Student: The target is a HicB family antitoxin from a type II toxin-antitoxin system in Chloroflexota, possibly just one domain of it.

Target sequence: MKLYNIRLNLEWDEASQTYSVTSPDVPEMFTFGRNLAEIQRNVQEAVELLLEVLDERGETRPVALQPFESTELMLPVPA

Starting nanobody, numbered sequentially rather than by an antibody scheme: QVQLVESGGGLVQAGGSLRLSCAASGITISNAIIGWYRQAPGKERELVAGIAVFIGATYYADSVKGRFTISRDNAKNTVYLQMNSLKPEDTAVYYCAALVLGPPRGYYWGQGTQVTVSS

In silico complex, binder last:
Amino acid sequence: MKLYNIRLNLEWDEASQTYSVTSPDVPEMFTFGRNLAEIQRNVQEAVELLLEVLDERGETRPVALQPFESTELMLPVPA
Amino acid sequence: QVQLVESGGGLVQAGGSLRLSCAASGITISNAIIGWYRQAPGKERELVAGIAVFIGATYYADSVKGRFTISRDNAKNTVYLQMNSLKPEDTAVYYCAALVLGPPRGYYWGQGTQVTVSS
């Protein structure tokens, strides 16, 4: 399975009742989500759009956005 | 064609204020996640503040919390960054960027505006 492995910083935003989502590995990424499933979906969509732009410009992908194959996963589970 | 135009940069003394504007054309900001980024010489570009206009969500980096405020004017299709209590370490080129998931789908950047804070 091909995966991207990026770190996410989550910060709760009281006004919108969502988490803001940023990444030290992908400084251009900024998105939001109410729960882990939304965060994962929105991050995937933002990353896909960023990669499309980088590819169109012929720019090198950040290391964290170069896919790797794995048979193991680390899955965060909400408490 | 999408265009983001930053303005409002300049030279200011430490402790002073500036207000940056990001005027958008070719997109409607209500469909966008808008971020202000900055890049100082020799440093990587960093996200400073952001707004998801549709849901009203905002984000601030720890280094600017309490000093910077992001806002929008939908009628002018413009996003603002009010920068108060400026410090020399805030000196950078400031860029606005828009992540647009609807038409026209894309990730768009402005040209940048210089902010210089003297001690």
């Amino acid at each position: 399975m091909k995966l991207y492995n990026i770190r996410l910083n989550l910060e709760w935003d009281e006004a919108s009742q969502t988490y803001s989502v940023t990444s030290p590995d992908v400084p251009e990424m900024f998105t939001f989500g109410r729960n882990l499933a939304e965060i994962q979906r929105n991050v995937q969509e933002a990353v896909e759009l960023l990669l499309e732009v980088l590819d169109e410009r012929g720019e090198t992908r950040p290391v964290a956005l170069q896919p790797f194959e794995s048979t193991e996963l680390m899955l965060p589970v909400p408490a | 064609q999408v265009q983001l135009v930053e303005s409002g940069g300049g030279l200011v003394q430490a402790g002073g204020s500036l207000r940056l504007s990001c005027a958008a054309s070719g997109i409607t900001i209500s469909n966008a996640i808008i971020g202000w980024y900055r890049q100082a010489p020799g440093k990587e570009r960093e996200l400073v503040a952001g707004i998801a206009v549709f849901i009203g969500a905002t984000y601030y980096a720890d280094s600017v919390k309490g000093r910077f405020t992001i806002s929008r004017d939908n009628a002018k299709n413009t996003v603002y960054l009010q920068m108060n209590s400026l410090k020399p370490e805030d000196t950078a080129v400031y860029y606005c960027a828009a992540l647009v998931l609807g038409p026209p789908r894309g990730y768009y950047w402005g040209q940048g505006t210089q902010v210089t804070v003297s001690s």

Where is the site?

Tutor: It spans the target's strand residues S20, T22, T31 and F32, loop residues E28 and F30, and a helix bearing E45, A46, L49, L50 and E52. The nanobody's CDR1 and CDR2 face the region around F32, CDR3 lies against the helix, and the framework reaches target E28, F30 and E11. All structures and binding effects discussed here are computed, not measured.

Student: What does the binder mutation V100I in CDR3 do?

Tutor: Predicted affinity stays about level. Valine and the slightly larger isoleucine both just graze target L49, so the starting design remains the current lead.

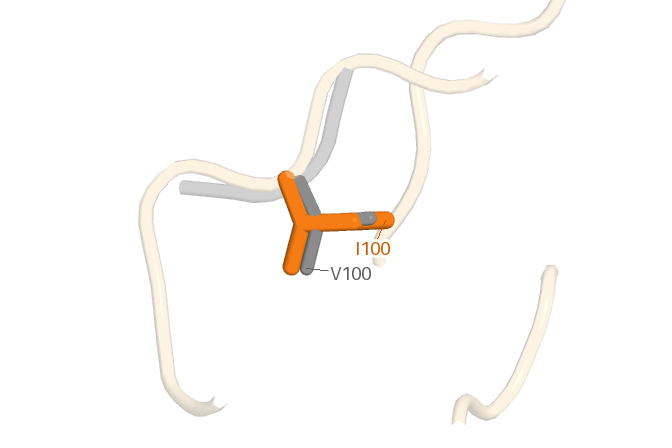
V100I, with no target residue near enough to draw; close-ups show old side chains in gray, new ones in orange and target residues in blue. In every panel, a dashed line is a polar contact in that particular model; the discussion ignores those that don't recur across predictions.

Student: And I55N, in CDR2?

Tutor: Predicted binding is essentially unchanged. Isoleucine rests against target F32, while polar asparagine only brushes S16, T18 and F32. That hydrophobic contact seems dispensable, but the mutation is not kept.

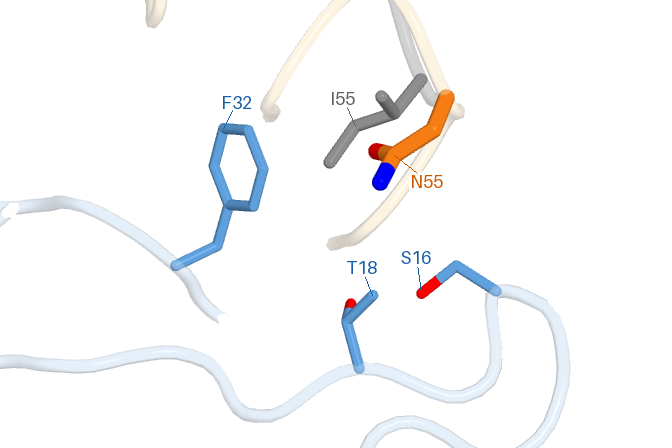
I55N beside target S16, T18 and F32.

Student: How does G50E+I55K, both in CDR2, fare?

Tutor: This candidate is far inferior by the score and is dropped. It yields no reliable pose from which to read contacts. Binder G50 lies near target F30, where a charged glutamate might fit poorly, but the lysine could also be responsible.

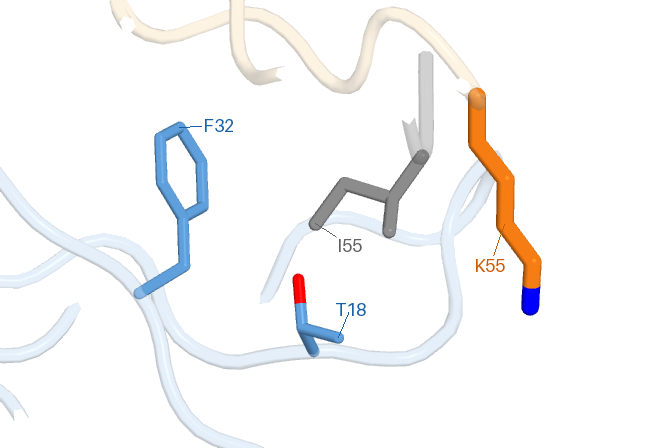
I55K laid onto the earlier design's pose, with target T18 and F32.

Student: What about A52K, also in CDR2?

Tutor: Predicted affinity rises, and this becomes the current lead. Like alanine, lysine touches target F32, and its long hydrocarbon stem may suit the ring better. Binder Y37 gains a hydrogen bond to the target's P27 backbone and L101 reaches L49, while binder I55, Y59 and W109 lose packing against F32, F30 and E28 respectively. The benefit may come from this resettling, since the lysine forms no salt bridge.

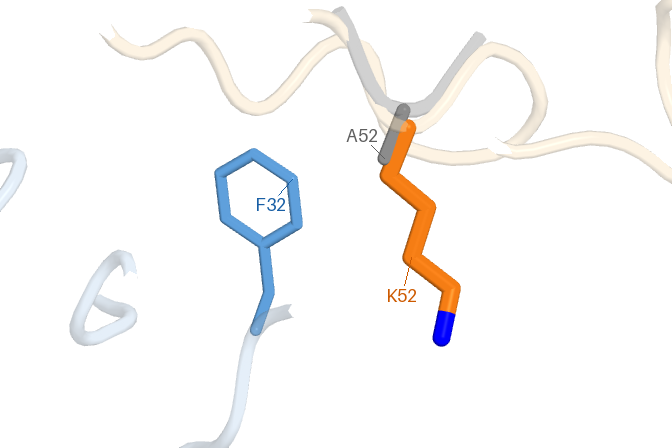
A52K next to target F32.

Student: What happens with G106D in CDR3?

Tutor: The modelled interaction gets much weaker, so glycine stays. Either residue barely reaches target L49, but binder L101 loses its hold on that leucine. Aspartate may restrict a loop that needs glycine's flexibility, or bring unwelcome negative charge toward an acidic helix.

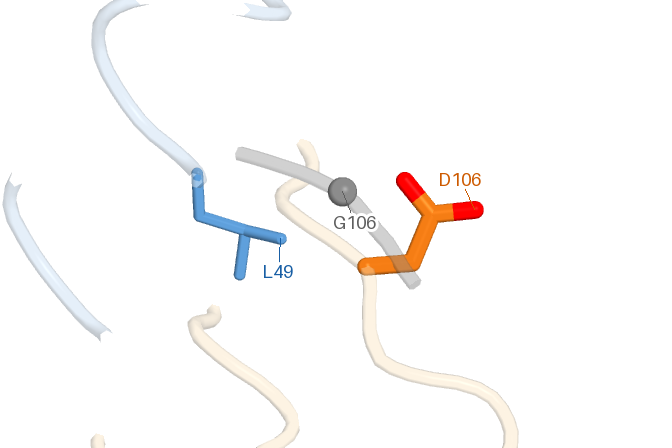
G106D near target L49.

Student: And I55S?

Tutor: Predicted binding is weaker, and the current lead stands. Binder I55 now only skims target T18, and serine makes no lasting contact. So small a loss hardly explains the result, especially as asparagine was tolerated in the starting design.

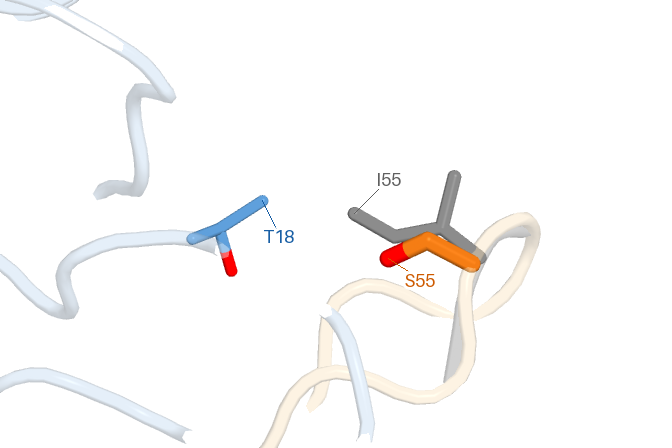
I55S with target T18.

Student: What does T58F in CDR2 change?

Tutor: It ties with the current lead by the score and is left out. The ring, like threonine, stays at the fringe of target D13, S20 and F32. Binder Y59 regains target F30 while L101 loses L49, perhaps an even trade.

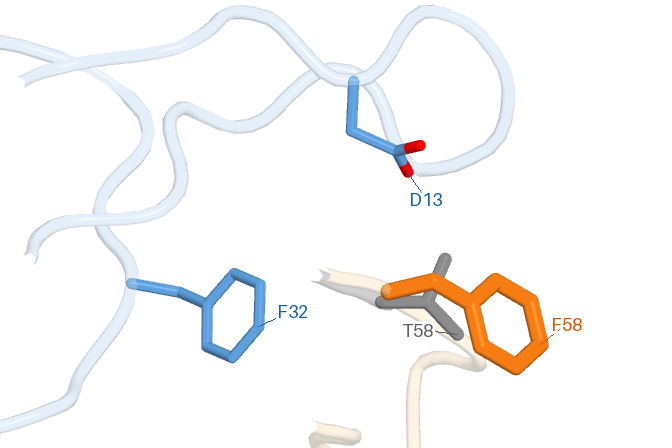
T58F alongside target D13 and F32.

Student: How about G35Y+L101W, in CDR1 and CDR3?

Tutor: Predicted affinity falls sharply, and neither mutation is kept. No trustworthy pose emerges. In the current lead, binder G35 is close to target F30, and L101 lies against E45 and L49. Either new ring could crowd the interface, and the pair cannot be separated.

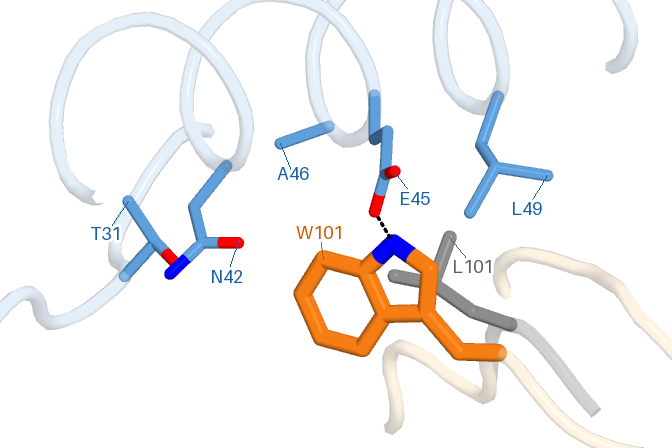
L101W with target T31, N42, E45, A46 and L49.

Student: And R105A+Y107F, both in CDR3?

Tutor: Predicted binding is far weaker, so both are discarded. Alanine gives up arginine's salt bridge to target E52 and most of its contact with L49. Phenylalanine still meets target E28 and L50 and adds L49, but lacks tyrosine's hydrogen bond to the E28 backbone. Binder Y37 also loses its bond to P27, and L101 its contact with L49. The polar losses are plausible causes, though neither mutation is isolated.

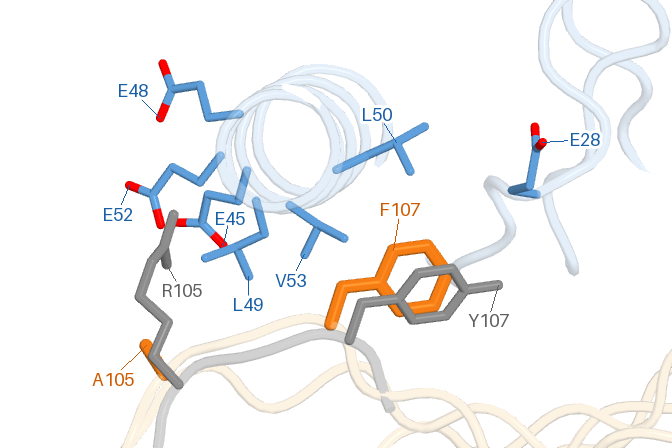
R105A+Y107F with target E28, E45, E48, L49, L50, E52 and V53.

Student: What comes of I33Y+L101Y, in CDR1 and CDR3?

Tutor: The modelled interaction gets stronger, making this the current lead. Binder Y33 keeps isoleucine's contacts with target F30 and T31, adds F32, and hydrogen bonds to T31. Binder Y101 covers target A46 as well as E45 and L49. Elsewhere, binder Y107 reaches V53, while L99 loses A46 and Y37 its bond to P27. Both broad rings plausibly cover the surface better, so the credit goes to the pair.

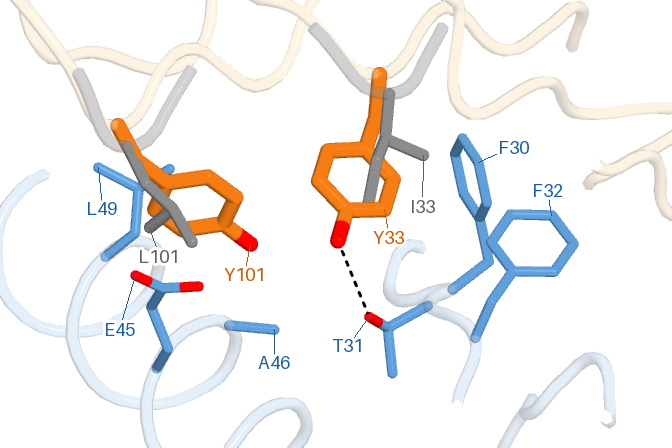
I33Y+L101Y against target F30, T31, F32, E45, A46 and L49.

Student: What about Y33F+R105Y?

Tutor: By the score it is far inferior, and it goes no further. Its pose is too uncertain to interpret. Phenylalanine lacks the hydroxyl for bonding to target T31, and tyrosine cannot form arginine's salt bridge with E52. Either loss could matter.

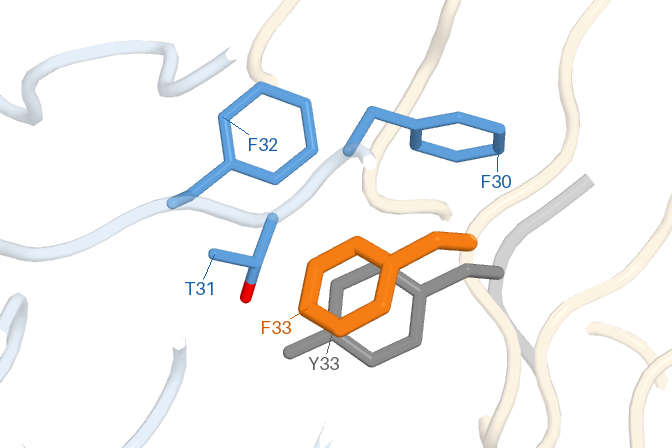
Y33F with target F30, T31 and F32.

Student: And R105G alone?

Tutor: Predicted affinity falls steeply, so arginine stays. Again no dependable pose appears. Glycine removes both the stem lying along target L49 and the charge pairing with E52, and may loosen the loop. This single mutation shows that binder R105 matters, and suggests that its loss also hurt the two pairs that replaced it.

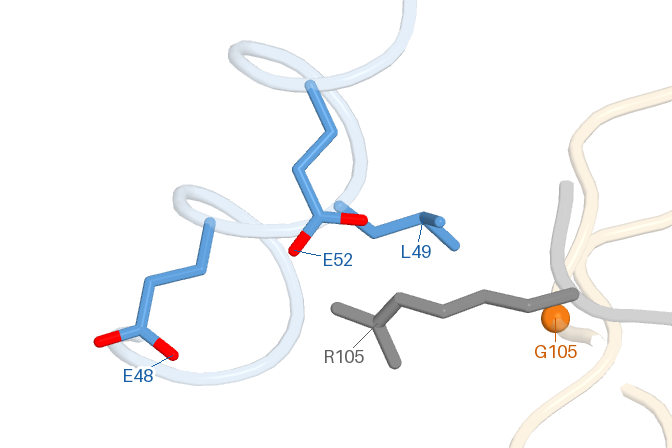
R105G laid onto the earlier design's pose, with target E48, L49 and E52.

Student: What does F54S in CDR2 do?

Tutor: This candidate is superior by the score and becomes the current lead. Neither phenylalanine nor serine makes steady contact with the target, so the contacts do not explain the gain.

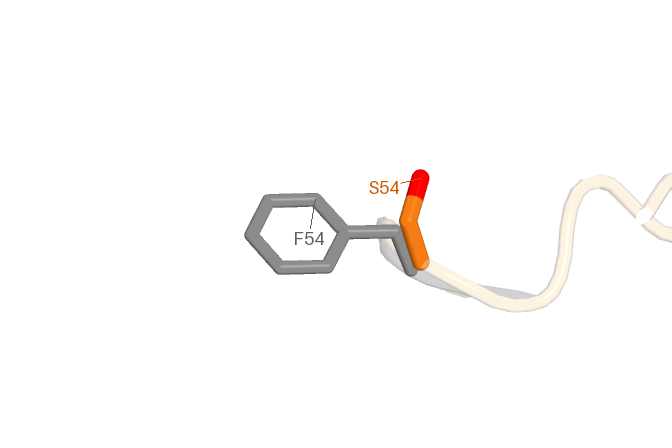
F54S, with no target residue close enough to be drawn.

Student: How does Y33V fare?

Tutor: The modelled interaction gets weaker, and tyrosine is retained. Valine reaches only target F30, giving up T31, F32 and the hydrogen bond. Binder Y37 picks up F30 and the P27 backbone, and L99 picks up L50, but these apparently fail to compensate for the lost ring in this design.

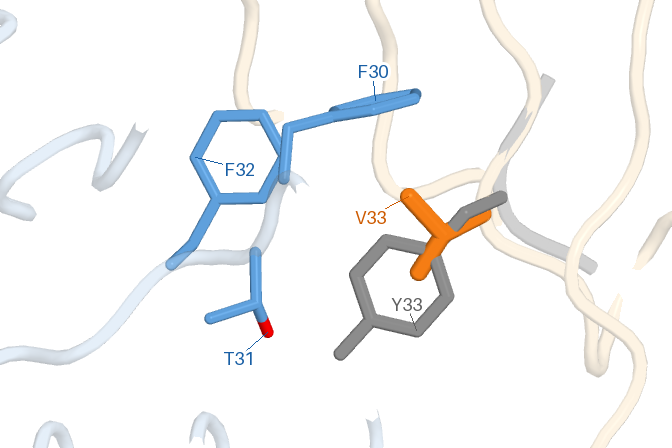
Y33V beside target F30, T31 and F32.

Student: And L99W, in CDR3?

Tutor: Predicted binding is stronger, giving a new current lead. Leucine here rests only against target F30, whereas tryptophan spans E28, M29, F30, A46, L49 and L50. Its large ring seems to fill the mostly hydrophobic space between the target's loop and helix. Binder Y107 now hydrogen bonds to E28 itself instead of its backbone, and Y33 loses its bond to T31.

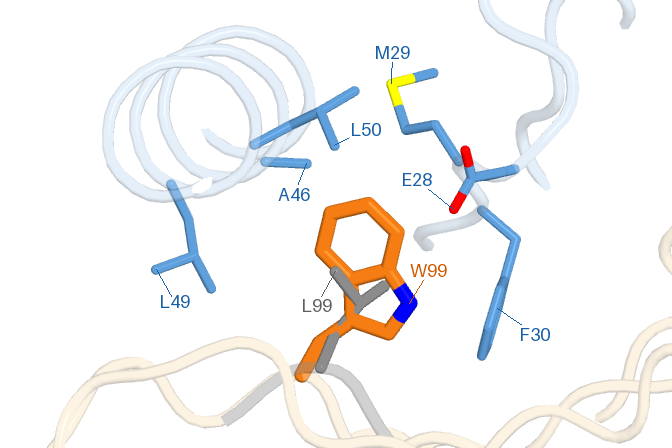
L99W among target E28, M29, F30, A46, L49 and L50.

Student: What about I51S in CDR2?

Tutor: Predicted affinity hardly moves, and the mutation is set aside. Both side chains have only glancing contact with target F30 and F32, so this position probably contributes little directly.

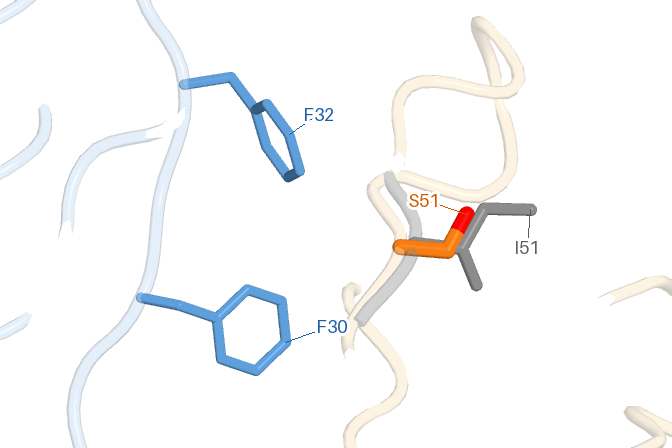
I51S near target F30 and F32.

Student: What happens with Y33S+Y101F?

Tutor: The modelled interaction holds about steady, and the current lead stays. Serine keeps only target F30, and binder W99 slips off L49. Phenylalanine matches tyrosine's contacts with target E45, A46 and L49, suggesting that the ring matters more than the hydroxyl. Shrinking binder position 33 was costly with valine, so perhaps W99 now makes it less important, or F101 offsets a loss.

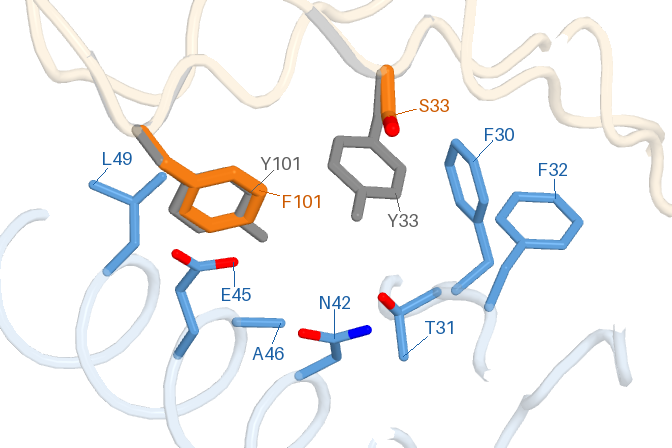
Y33S+Y101F with target F30, T31, F32, N42, E45, A46 and L49.

Student: And Y33F+I55L?

Tutor: The two designs are comparable by the score, so neither mutation is carried forward. Phenylalanine preserves the contacts with target F30, T31 and F32, and the current lead already lacks the T31 hydrogen bond. Leucine settles against target S16, where isoleucine only skimmed T18. Tolerance of F33 here points toward R105Y as the earlier problem, although the surrounding design differs.

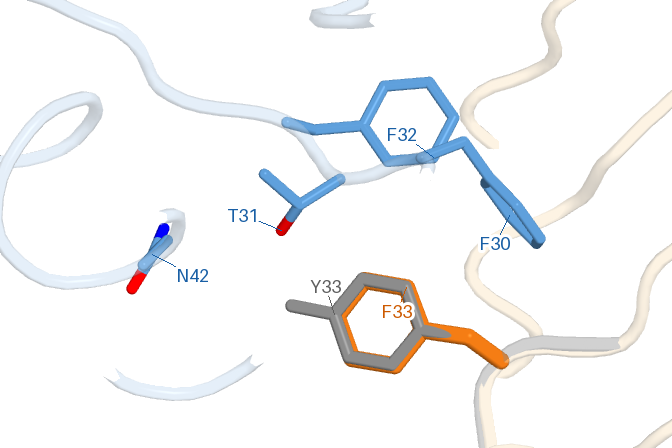
Y33F with target F30, T31, F32 and N42.

Student: How does W99M+Y101R do?

Tutor: Predicted affinity falls, and both aromatic residues stay. Methionine holds only target A46 and L49, abandoning E28, M29, F30 and L50. Arginine forms a salt bridge with E45 but leaves A46 and L49. Binder Y33 recovers its bond to T31, and Y107 returns to the E28 backbone. The polar gains seem not to repay the lost packing, though the cost cannot be assigned to either mutation.

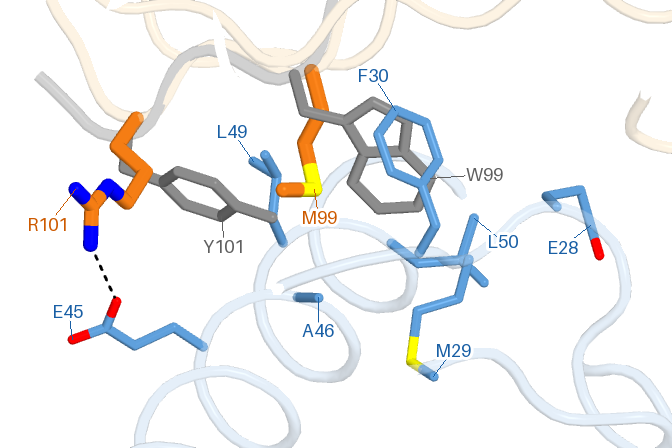
W99M+Y101R with target E28, M29, F30, E45, A46, L49 and L50.

Student: Which design is best overall?

Tutor: It is I33Y+A52K+F54S+L99W+L101Y, far superior to the start by the score, with a confidently predicted interface.

Final sequence: QVQLVESGGGLVQAGGSLRLSCAASGITISNAYIGWYRQAPGKERELVAGIKVSIGATYYADSVKGRFTISRDNAKNTVYLQMNSLKPEDTAVYYCAAWVYGPPRGYYWGQGTQVTVSS

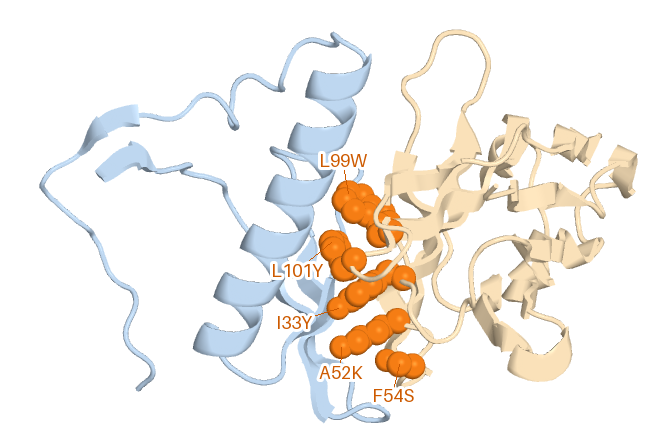
The whole final complex, with the target pale blue, the binder pale orange and side chains that differ from the start as orange spheres.

Student: So what does this target want from a binder?

Tutor: The predictions favor broad aromatic coverage with a few polar anchors. In the binder's CDR3, they favor tryptophan at 99 between the target's loop and helix, tyrosine or perhaps phenylalanine at 101 over E45, A46 and L49, and arginine at 105 pairing with E52. Binder Y107 and Y37 hydrogen bond to target E28 and K65 pairs with E11, though none is varied alone.

Around target F30 and F32, the predictions favor lysine at binder position 52 and, less firmly, an aromatic ring at 33. Serine is preferred to phenylalanine at 54 for unclear reasons, while the mutations at 51, 58 and 100 make little difference.

They argue against removing binder R105, placing aspartate at 106 or serine at 55, and trading the rings at 99 and 101 for methionine and arginine. Replacing binder G35 or G50 also looks risky, although that evidence comes only from paired mutations.